The target is a bacterial four helix bundle protein.

Target sequence: MERRIELGTRNKEQRTDNGSRRKGDDIAERLLDAVEGAGQMLPGLRLEDASKHVAKQLWRATTGGGANYEEARGAESRADFVHKIRVATKELREAHYWLRVVQRSTWLEPGATDRLVDETDQLVAILVASATTAKSSTSS

Starting nanobody, numbered sequentially along the chain: QVQLVESGGGLVQVGGSLRLSCVVSGSDISSYTIGWYRQAPGKRREMVADINKRGRPYYAGSVKGRFTISRDNAKKTSYLQMNNVKPEDTGVYYCRLWKGKGYWGQGTQVTVSS

Structure prediction before any mutation:
């Protein structure tokens, strides 16, 4: 018998007997992949003043999103979890915006940012749902 | 030296299928994103599909549901299965190995005949 545990609904550390399947591991890995993907774009974005600005902002926002999600996974209360998830969400919304700026430019090959534009949009939706679920479980 | 060699291109009828291969030499590929791009005459090179190091694929909207990308890290190879091909799929298909530094193959021609 197994139980399905929804992402981000608890404020305590959650571990399974299999170390590769901890609560939030899938989302954490997707965020690391997103950070890696953003990093791979930076060399192509550092050739002009405008693209350099976007590269700096994209990097800051994407890494901030990932780091704050990791901090949320270690939150000490539900309120702390919700706060940290909302910070991560804000950063990912900004990363999503900068990726769309790149998408509309000629700085990279057409389609080169499409994966990450879609992924950051999905990750935002997931984190919003996690925060909502966490708030709902505190109701009496 | 890292080299990428595409193969499997050729003439294919509308609605047909074709499988492209990209064999990498001179490097392990397990830490790279592998992508397939295409360039039609007079157009910019565009992304068709990629697959990250964890095996998660992403497709351009124009090919989603028709093309399948895969990778075999042990054979240092990526495959692009092209099904239900359309005239707009005609072009030179390039493999790209990418991890902050990118490598390109020389390309393989795909021609879709009506």
């Amino acid at each position: 018998m197994e139980r399905r545990i929804e992402l981000g609904t608890r404020n305590k550390e959650q571990r399974t007997d299999n170390g590769s399947r901890r609560k939030g591991d899938d989302i954490a890995e997707r965020l690391l992949d997103a950070v890696e993907g953003a990093g791979q774009m930076l060399p192509g974005l550092r050739l002009e003043d405008a693209s350099k600005h976007v590269a700096k902002q994209l990097w800051r926002a994407t890494t901030g999103g990932g780091a704050n999600y990791e901090e949320a996974r270690g939150a000490e209360s539900r309120a702390d979890f919700v706060h940290k998830i909302r910070v991560a969400t804000k950063e990912l919304r900004e990363a999503h915006y900068w990726l769309r700026v790149v998408q509309r430019s000629t700085w990279l090959e057409p389609g080169a940012t499409d994966r990450l534009v879609d992924e950051t949009d999905q990750l935002v939706a997931i984190l919003v749902a996690s925060a909502t679920t966490a708030k709902s479980s505190t109701s009496s | 030296q890292v080299q990428l060699v595409e193969s499997g291109g050729g003439l294919v009828q509308v609605g047909g299928s074709l499988r492209l291969s990209c064999v990498v030499s001179g490097s392990d590929i397990s830490s790279y994103t592998i992508g397939w791009y295409r360039q039609a005459p007079g157009k910019r090179r565009e992304m068709v599909a990629d697959i990250n190091k964890r095996g998660r694929p992403y497709y351009a909207g124009s090919v989603k549901g028709r093309f399948t990308i895969s990778r075999d890290n042990a054979k240092k190879t990526s495959y692009l299965q092209m099904n239900n091909v359309k005239p707009e799929d005609t072009g030179v298909y390039y493999c790209r190995l990418w991890k902050g530094k990118g490598y390109w193959g020389q390309g393989t021609q795909v021609t879709v005949s009506s």

All structures and changes in binding described here were computed, not measured.

## Ile51Leu and Tyr58Asp

The first mutant combined Ile51Leu and Tyr58Asp in CDR2, and it came out far behind the starting design in the prediction. Ile51 had only grazed the target's Arg115, whereas Tyr58 had rested against the target's Asp114, Arg115 and Asp118. The mutant could not be placed reliably. Replacing a broad ring with a short acid beside two target acids seemed the likelier cause, although the swaps were not separated.

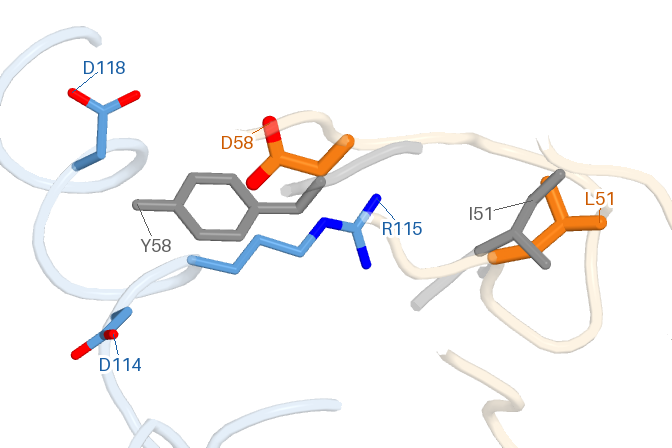
Tyr58Asp and Ile51Leu near the target's Asp114, Arg115 and Asp118, with old side chains in gray, new ones in orange and target residues in blue. The close-ups each come from a single predicted structure, whose polar contacts are dashed; the text counts only contacts that most of the models share.

## Lys53Arg and Lys101Glu

With Lys53Arg in CDR2 and Lys101Glu in CDR3, the modelled interface improved. Like the lysine, Arg53 lay against the target's Glu36 and formed a salt bridge with it. Neither residue at position 101 held a persistent contact. Arginine's broader charged group may have suited Glu36, but the contacts did not reveal which swap helped. This mutant became the baseline.

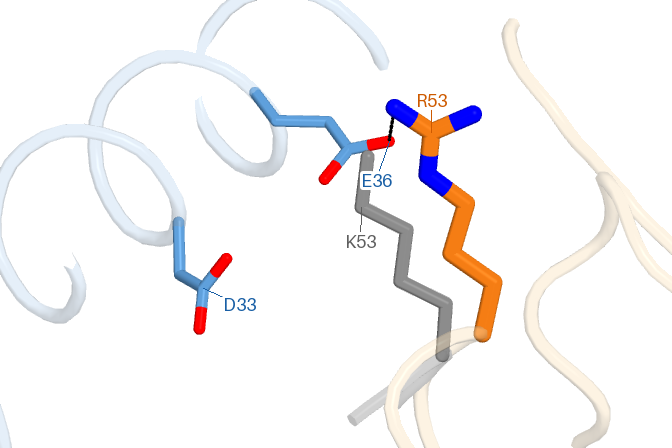
Lys53Arg beside the target's Asp33 and Glu36.

## Ser31Thr and Arg54Asn

Ser31Thr in CDR1 and Arg54Asn in CDR2 were predicted to be tolerated, ranking about level with the baseline. Thr31 brushed the target's Gln40, where serine had made no lasting contact. Asn54 replaced arginine's salt bridge to the target's Asp33 with a hydrogen bond, suggesting that a neutral polar group could serve here. The baseline was unchanged.

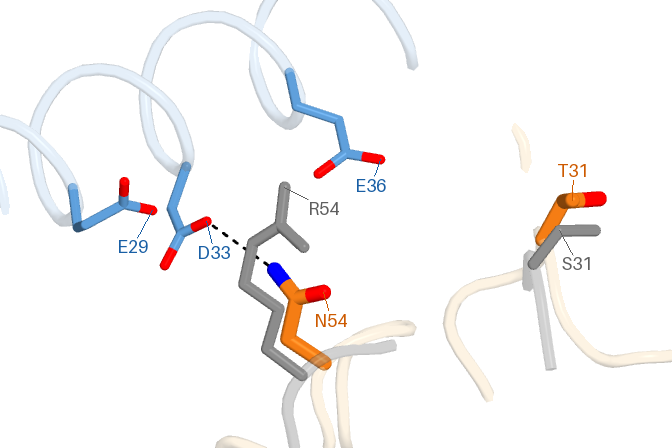
Arg54Asn and Ser31Thr, shown with the target's Glu29, Asp33 and Glu36.

## Arg53Ser and Pro57Ile

The CDR2 pair Arg53Ser and Pro57Ile ranked worse. Serine, short and uncharged, lost both the packing and the salt bridge with the target's Glu36, and Ile57 lost proline's faint contact with Arg115.

The pose also shifted. The binder's Tyr37, Met47 and Arg56 settled against the target's Gly111, Arg115 and Asp33, respectively, while Arg56 lost its backbone hydrogen bond to Arg115 and Tyr58 stopped packing against Asp114. Either releasing Glu36 or removing the rigid proline could have driven this. Neither swap was kept.

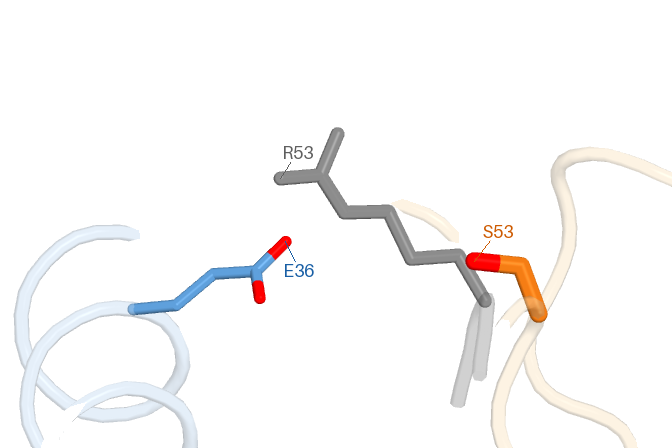
Arg53Ser beside the target's Glu36.

## Arg54Trp, Arg56Gln and Tyr58Asn

Arg54Trp, Arg56Gln and Tyr58Asn, all in CDR2, were together predicted to be severely damaging. In the baseline, Arg54 and Arg56 had formed salt bridges with the target's Asp33 and Glu119, respectively. Tyr58 had supplemented its packing with hydrogen bonds to the target's Asp118 and the backbone of Asp114. With so much changed, no dependable pose emerged and no single swap could be blamed. The baseline stood.

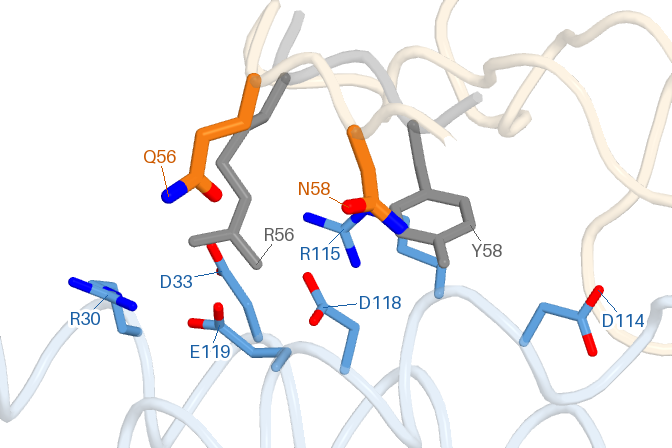
Tyr58Asn and Arg56Gln among the target's Arg30, Asp114, Arg115, Asp118 and Glu119.

## Arg56Gly and Tyr58Asn

Under Arg56Gly and Tyr58Asn, the modelled interface deteriorated sharply. The binding mode was again uncertain, even with the binder's Arg54 intact. Glycine could have loosened the loop where residue 56 made its backbone hydrogen bond to the target's Arg115, and asparagine offered polar groups without tyrosine's reach or flat surface. Both swaps were discarded.

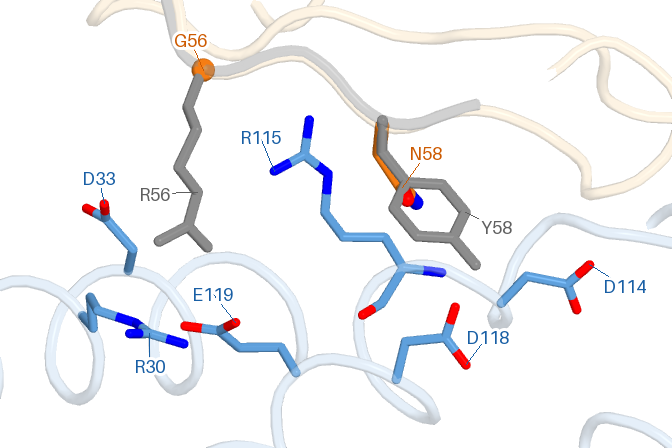
Tyr58Asn and Arg56Gly laid onto the baseline pose, near the target's Asp114, Arg115, Asp118 and Glu119.

## Tyr32Phe, Thr33Ile and Arg56Tyr

Tyr32Phe and Thr33Ile in CDR1, together with Arg56Tyr in CDR2, came out ahead in the prediction. Binder position 32 had no stable contact before or after, while Ile33 exchanged threonine's hydrogen bond to the target's Gln40 for packing against it. Tyr56 kept the backbone hydrogen bond to Arg115. It gave up the Glu119 salt bridge but also removed a positive charge near the target's Arg30 and Arg115, plausibly easing repulsion.

Elsewhere, the binder's Arg44 gained a hydrogen bond to the backbone of the target's Thr106, and the binder's Trp98 met the target's Pro43. All three swaps entered the baseline, with their individual contributions unresolved.

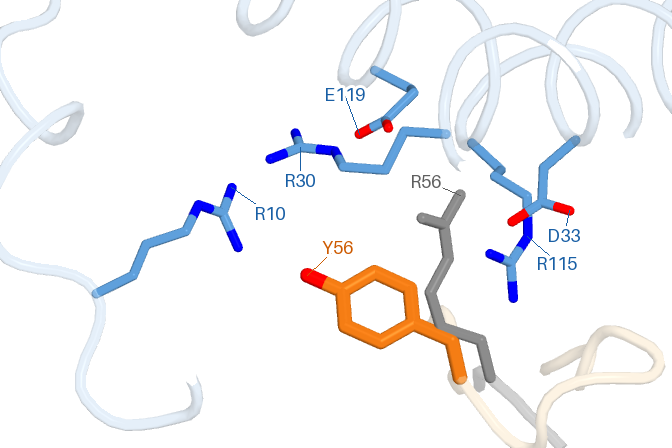
Arg56Tyr, shown with the target's Arg30, Asp33, Arg115 and Glu119.

## Asp28Gly and Ile29Phe

The mutant carrying Asp28Gly and Ile29Phe in CDR1 ranked far better. Neither position engaged the target consistently, before or after, so direct contacts did not explain the gain. A flexible glycine and a larger hydrophobic neighbour may have reshaped the loop, or losing an acid may have suited this acid-rich face of the target. Both were carried forward.

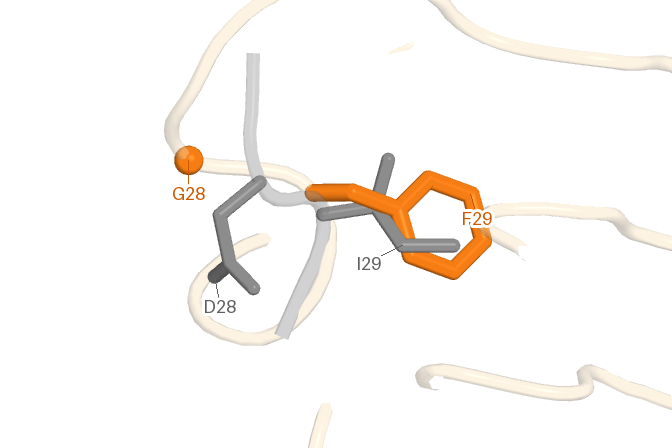
Asp28Gly and Ile29Phe with the old binder laid onto the new pose and no target residue close enough to draw.

## Ile51Ser and Arg96Leu

Ile51Ser in CDR2 and Arg96Leu in CDR3 came out behind in the prediction. Ser51 skimmed the target's Arg115 much as isoleucine had, but Leu96 could not replace arginine's salt bridge to the target's Glu109. That loss was the clearest explanation, although shrinking residue 51 might also have weakened the loop's support. The baseline was retained.

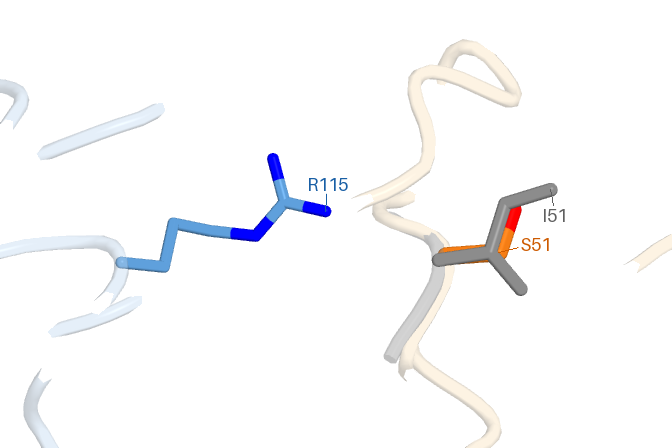
Ile51Ser beside the target's Arg115.

## Asp50Leu and Gly100Ile

Pairing Asp50Leu in CDR2 with Gly100Ile in CDR3 was predicted to be highly damaging, and no convincing complex was found. Asp50 had held the target's Arg115 through a salt bridge and a backbone hydrogen bond, and leucine could not supply the charge. Gly100 had lightly touched the target's Gln40 and Pro43, where a branched side chain might have crowded the interface. The pair was dropped.

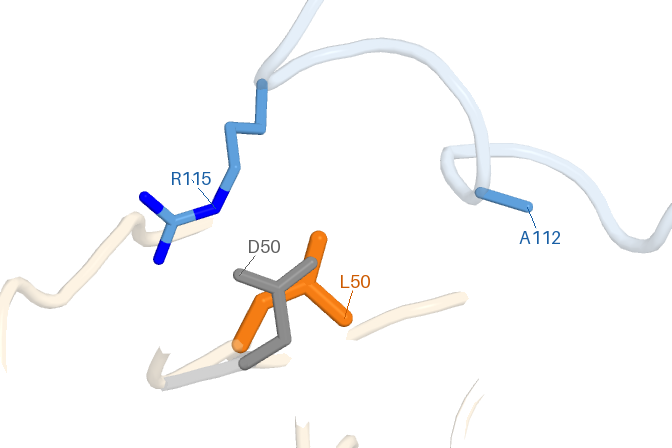
Asp50Leu laid onto the baseline pose, beside the target's Ala112 and Arg115.

## Tyr58Gln and Gly100Lys

Tyr58Gln with Gly100Lys ranked far worse, leaving the binder's placement unresolved. Glutamine could form hydrogen bonds but lacked the ring that had covered the target's Asp114, Arg115 and Asp118. Lysine added bulk and charge near the target's Gln40 and Pro43. Either swap might have been responsible, and neither was adopted.

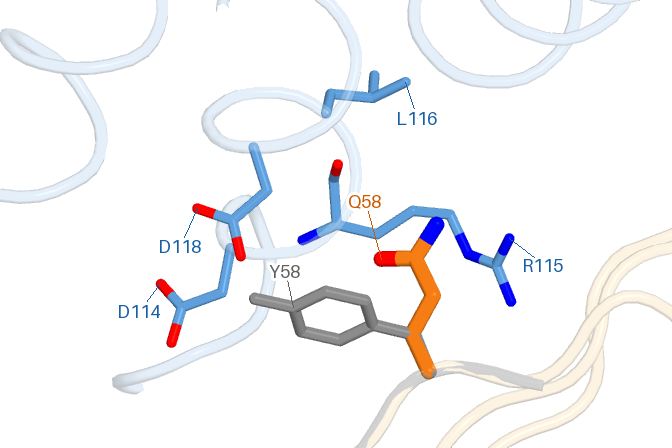
Tyr58Gln laid onto the baseline pose, near the target's Asp114, Arg115 and Asp118.

## Arg54His and Tyr58Met

The modelled interface deteriorated greatly with Arg54His and Tyr58Met, and no reliable pose remained. Arg54 had been bridging the target's Glu29 and Asp33, a role ill suited to the shorter, mostly neutral histidine. Methionine was hydrophobic but lacked tyrosine's ring and hydroxyl. Since asparagine at 54 had been tolerated on an earlier baseline, the swap at 58 was the stronger suspect. Both were set aside.

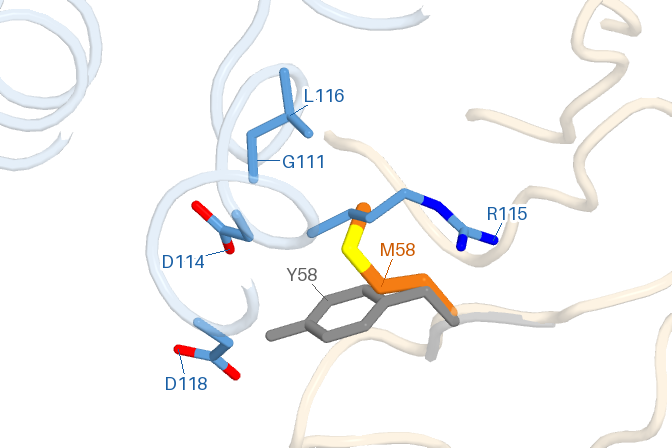
Tyr58Met laid onto the baseline pose, near the target's Gly111, Asp114, Arg115 and Asp118.

## Ser31Asp and Tyr58Lys

Ser31Asp and Tyr58Lys came out far behind in the prediction, without a trustworthy binding mode. Ser31 had by then formed a backbone hydrogen bond with the target's Gln40, which an acid might have disturbed. Lysine could in principle have paired with the target's Asp114 or Asp118, but it also brought like charge toward Arg115 and removed the aromatic surface. The baseline stayed.

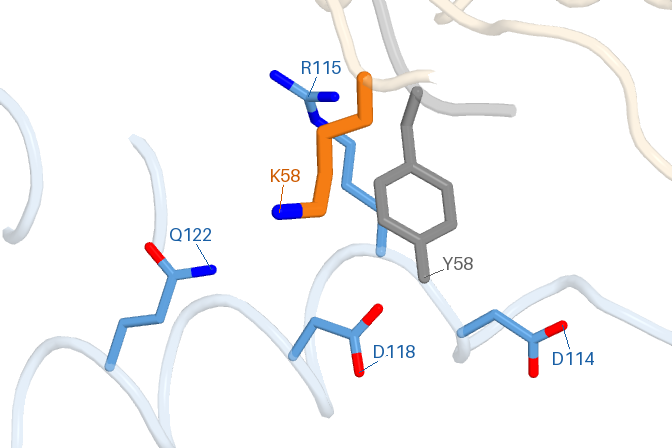
Tyr58Lys near the target's Asp114, Arg115, Asp118 and Gln122.

## Ser30Ala and Tyr56Val

Ser30Ala in CDR1 and Tyr56Val in CDR2 were predicted to be advantageous. Binder position 30 remained without a regular target contact. Val56 preserved the backbone hydrogen bond to the target's Arg115, suggesting that it needed no large side chain, and the binder's Arg54 gained packing against the target's Asp33. The credit could not be assigned to one swap, and the pair became the new baseline.

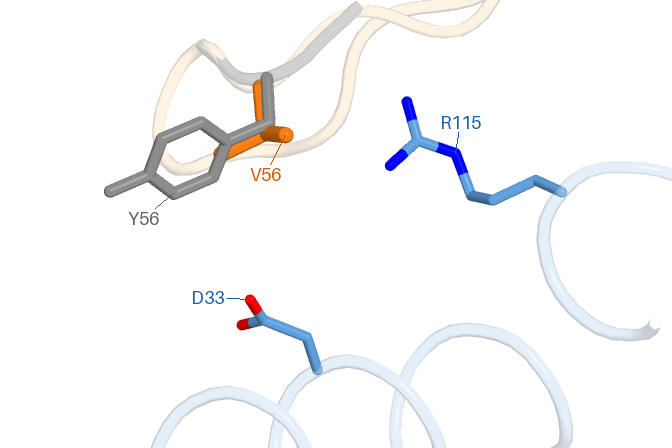
Tyr56Val beside the target's Asp33 and Arg115.

## Asp50Tyr and Trp98Thr

Asp50Tyr in CDR2 and Trp98Thr in CDR3 ranked far worse, with no credible pose. Tyrosine removed the charge that had paired with the target's Arg115. Threonine was probably too small to replace tryptophan across the target's Gln40, Met41 and Ala112. Either loss could have sufficed, and the baseline was kept.

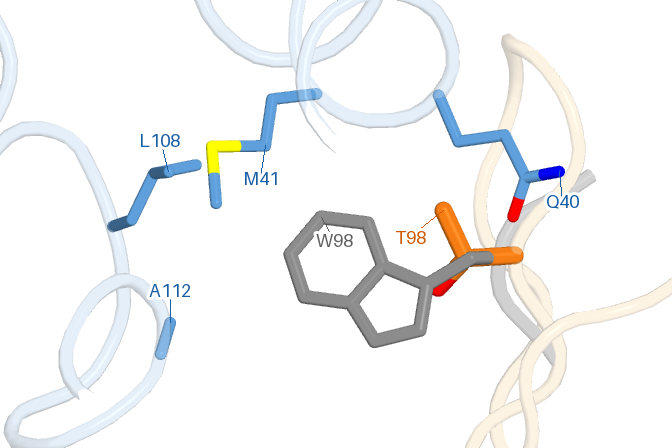
Trp98Thr laid onto the baseline pose, near the target's Gln40, Met41, Leu108 and Ala112.

## The final design

The best design was the mutant that introduced Ser30Ala and Tyr56Val. Relative to the start, it carried Asp28Gly, Ile29Phe, Ser30Ala, Tyr32Phe, Thr33Ile, Lys53Arg, Arg56Val and Lys101Glu. It ranked far better than the start, and its interface was predicted with confidence.

Final sequence: QVQLVESGGGLVQVGGSLRLSCVVSGSGFASFIIGWYRQAPGKRREMVADINRRGVPYYAGSVKGRFTISRDNAKKTSYLQMNNVKPEDTGVYYCRLWKGEGYWGQGTQVTVSS

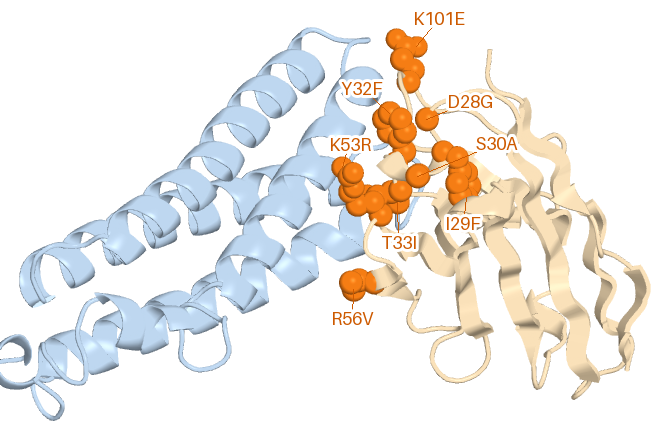
The final complex, with the target in pale blue, the binder in pale orange and side chains that differ from the start as orange spheres.

## What the target favored

The predictions favored complementary charges: the binder's Asp50 against the target's Arg115, Arg53 against Glu36, Arg96 against Glu109, and Arg54 against Glu29 and Asp33, although asparagine was tolerated at 54. They also favored aromatic surfaces, with the binder's Tyr58 across Asp114, Arg115 and Asp118, and Trp98 across Gln40, Met41 and Ala112. Binder position 56 did well with neutral tyrosine or valine making a backbone hydrogen bond to Arg115.

In the final model, CDR1 residues 31 to 33 gathered around the target's Gln40, with Gly28 and Phe29 favored together despite making no direct contact. Framework residues Tyr37, Arg44, Met47 and Trp104 engaged the target's loop between Thr106 and Gly111.

The predictions most strongly disfavored mutants that replaced the binder's Tyr58, Asp50, Trp98 or Gly100, and less strongly those that removed the charge at 53 or 96. Each of those swaps came with at least one other, so the evidence against them was shared, and it was most consistent for Tyr58.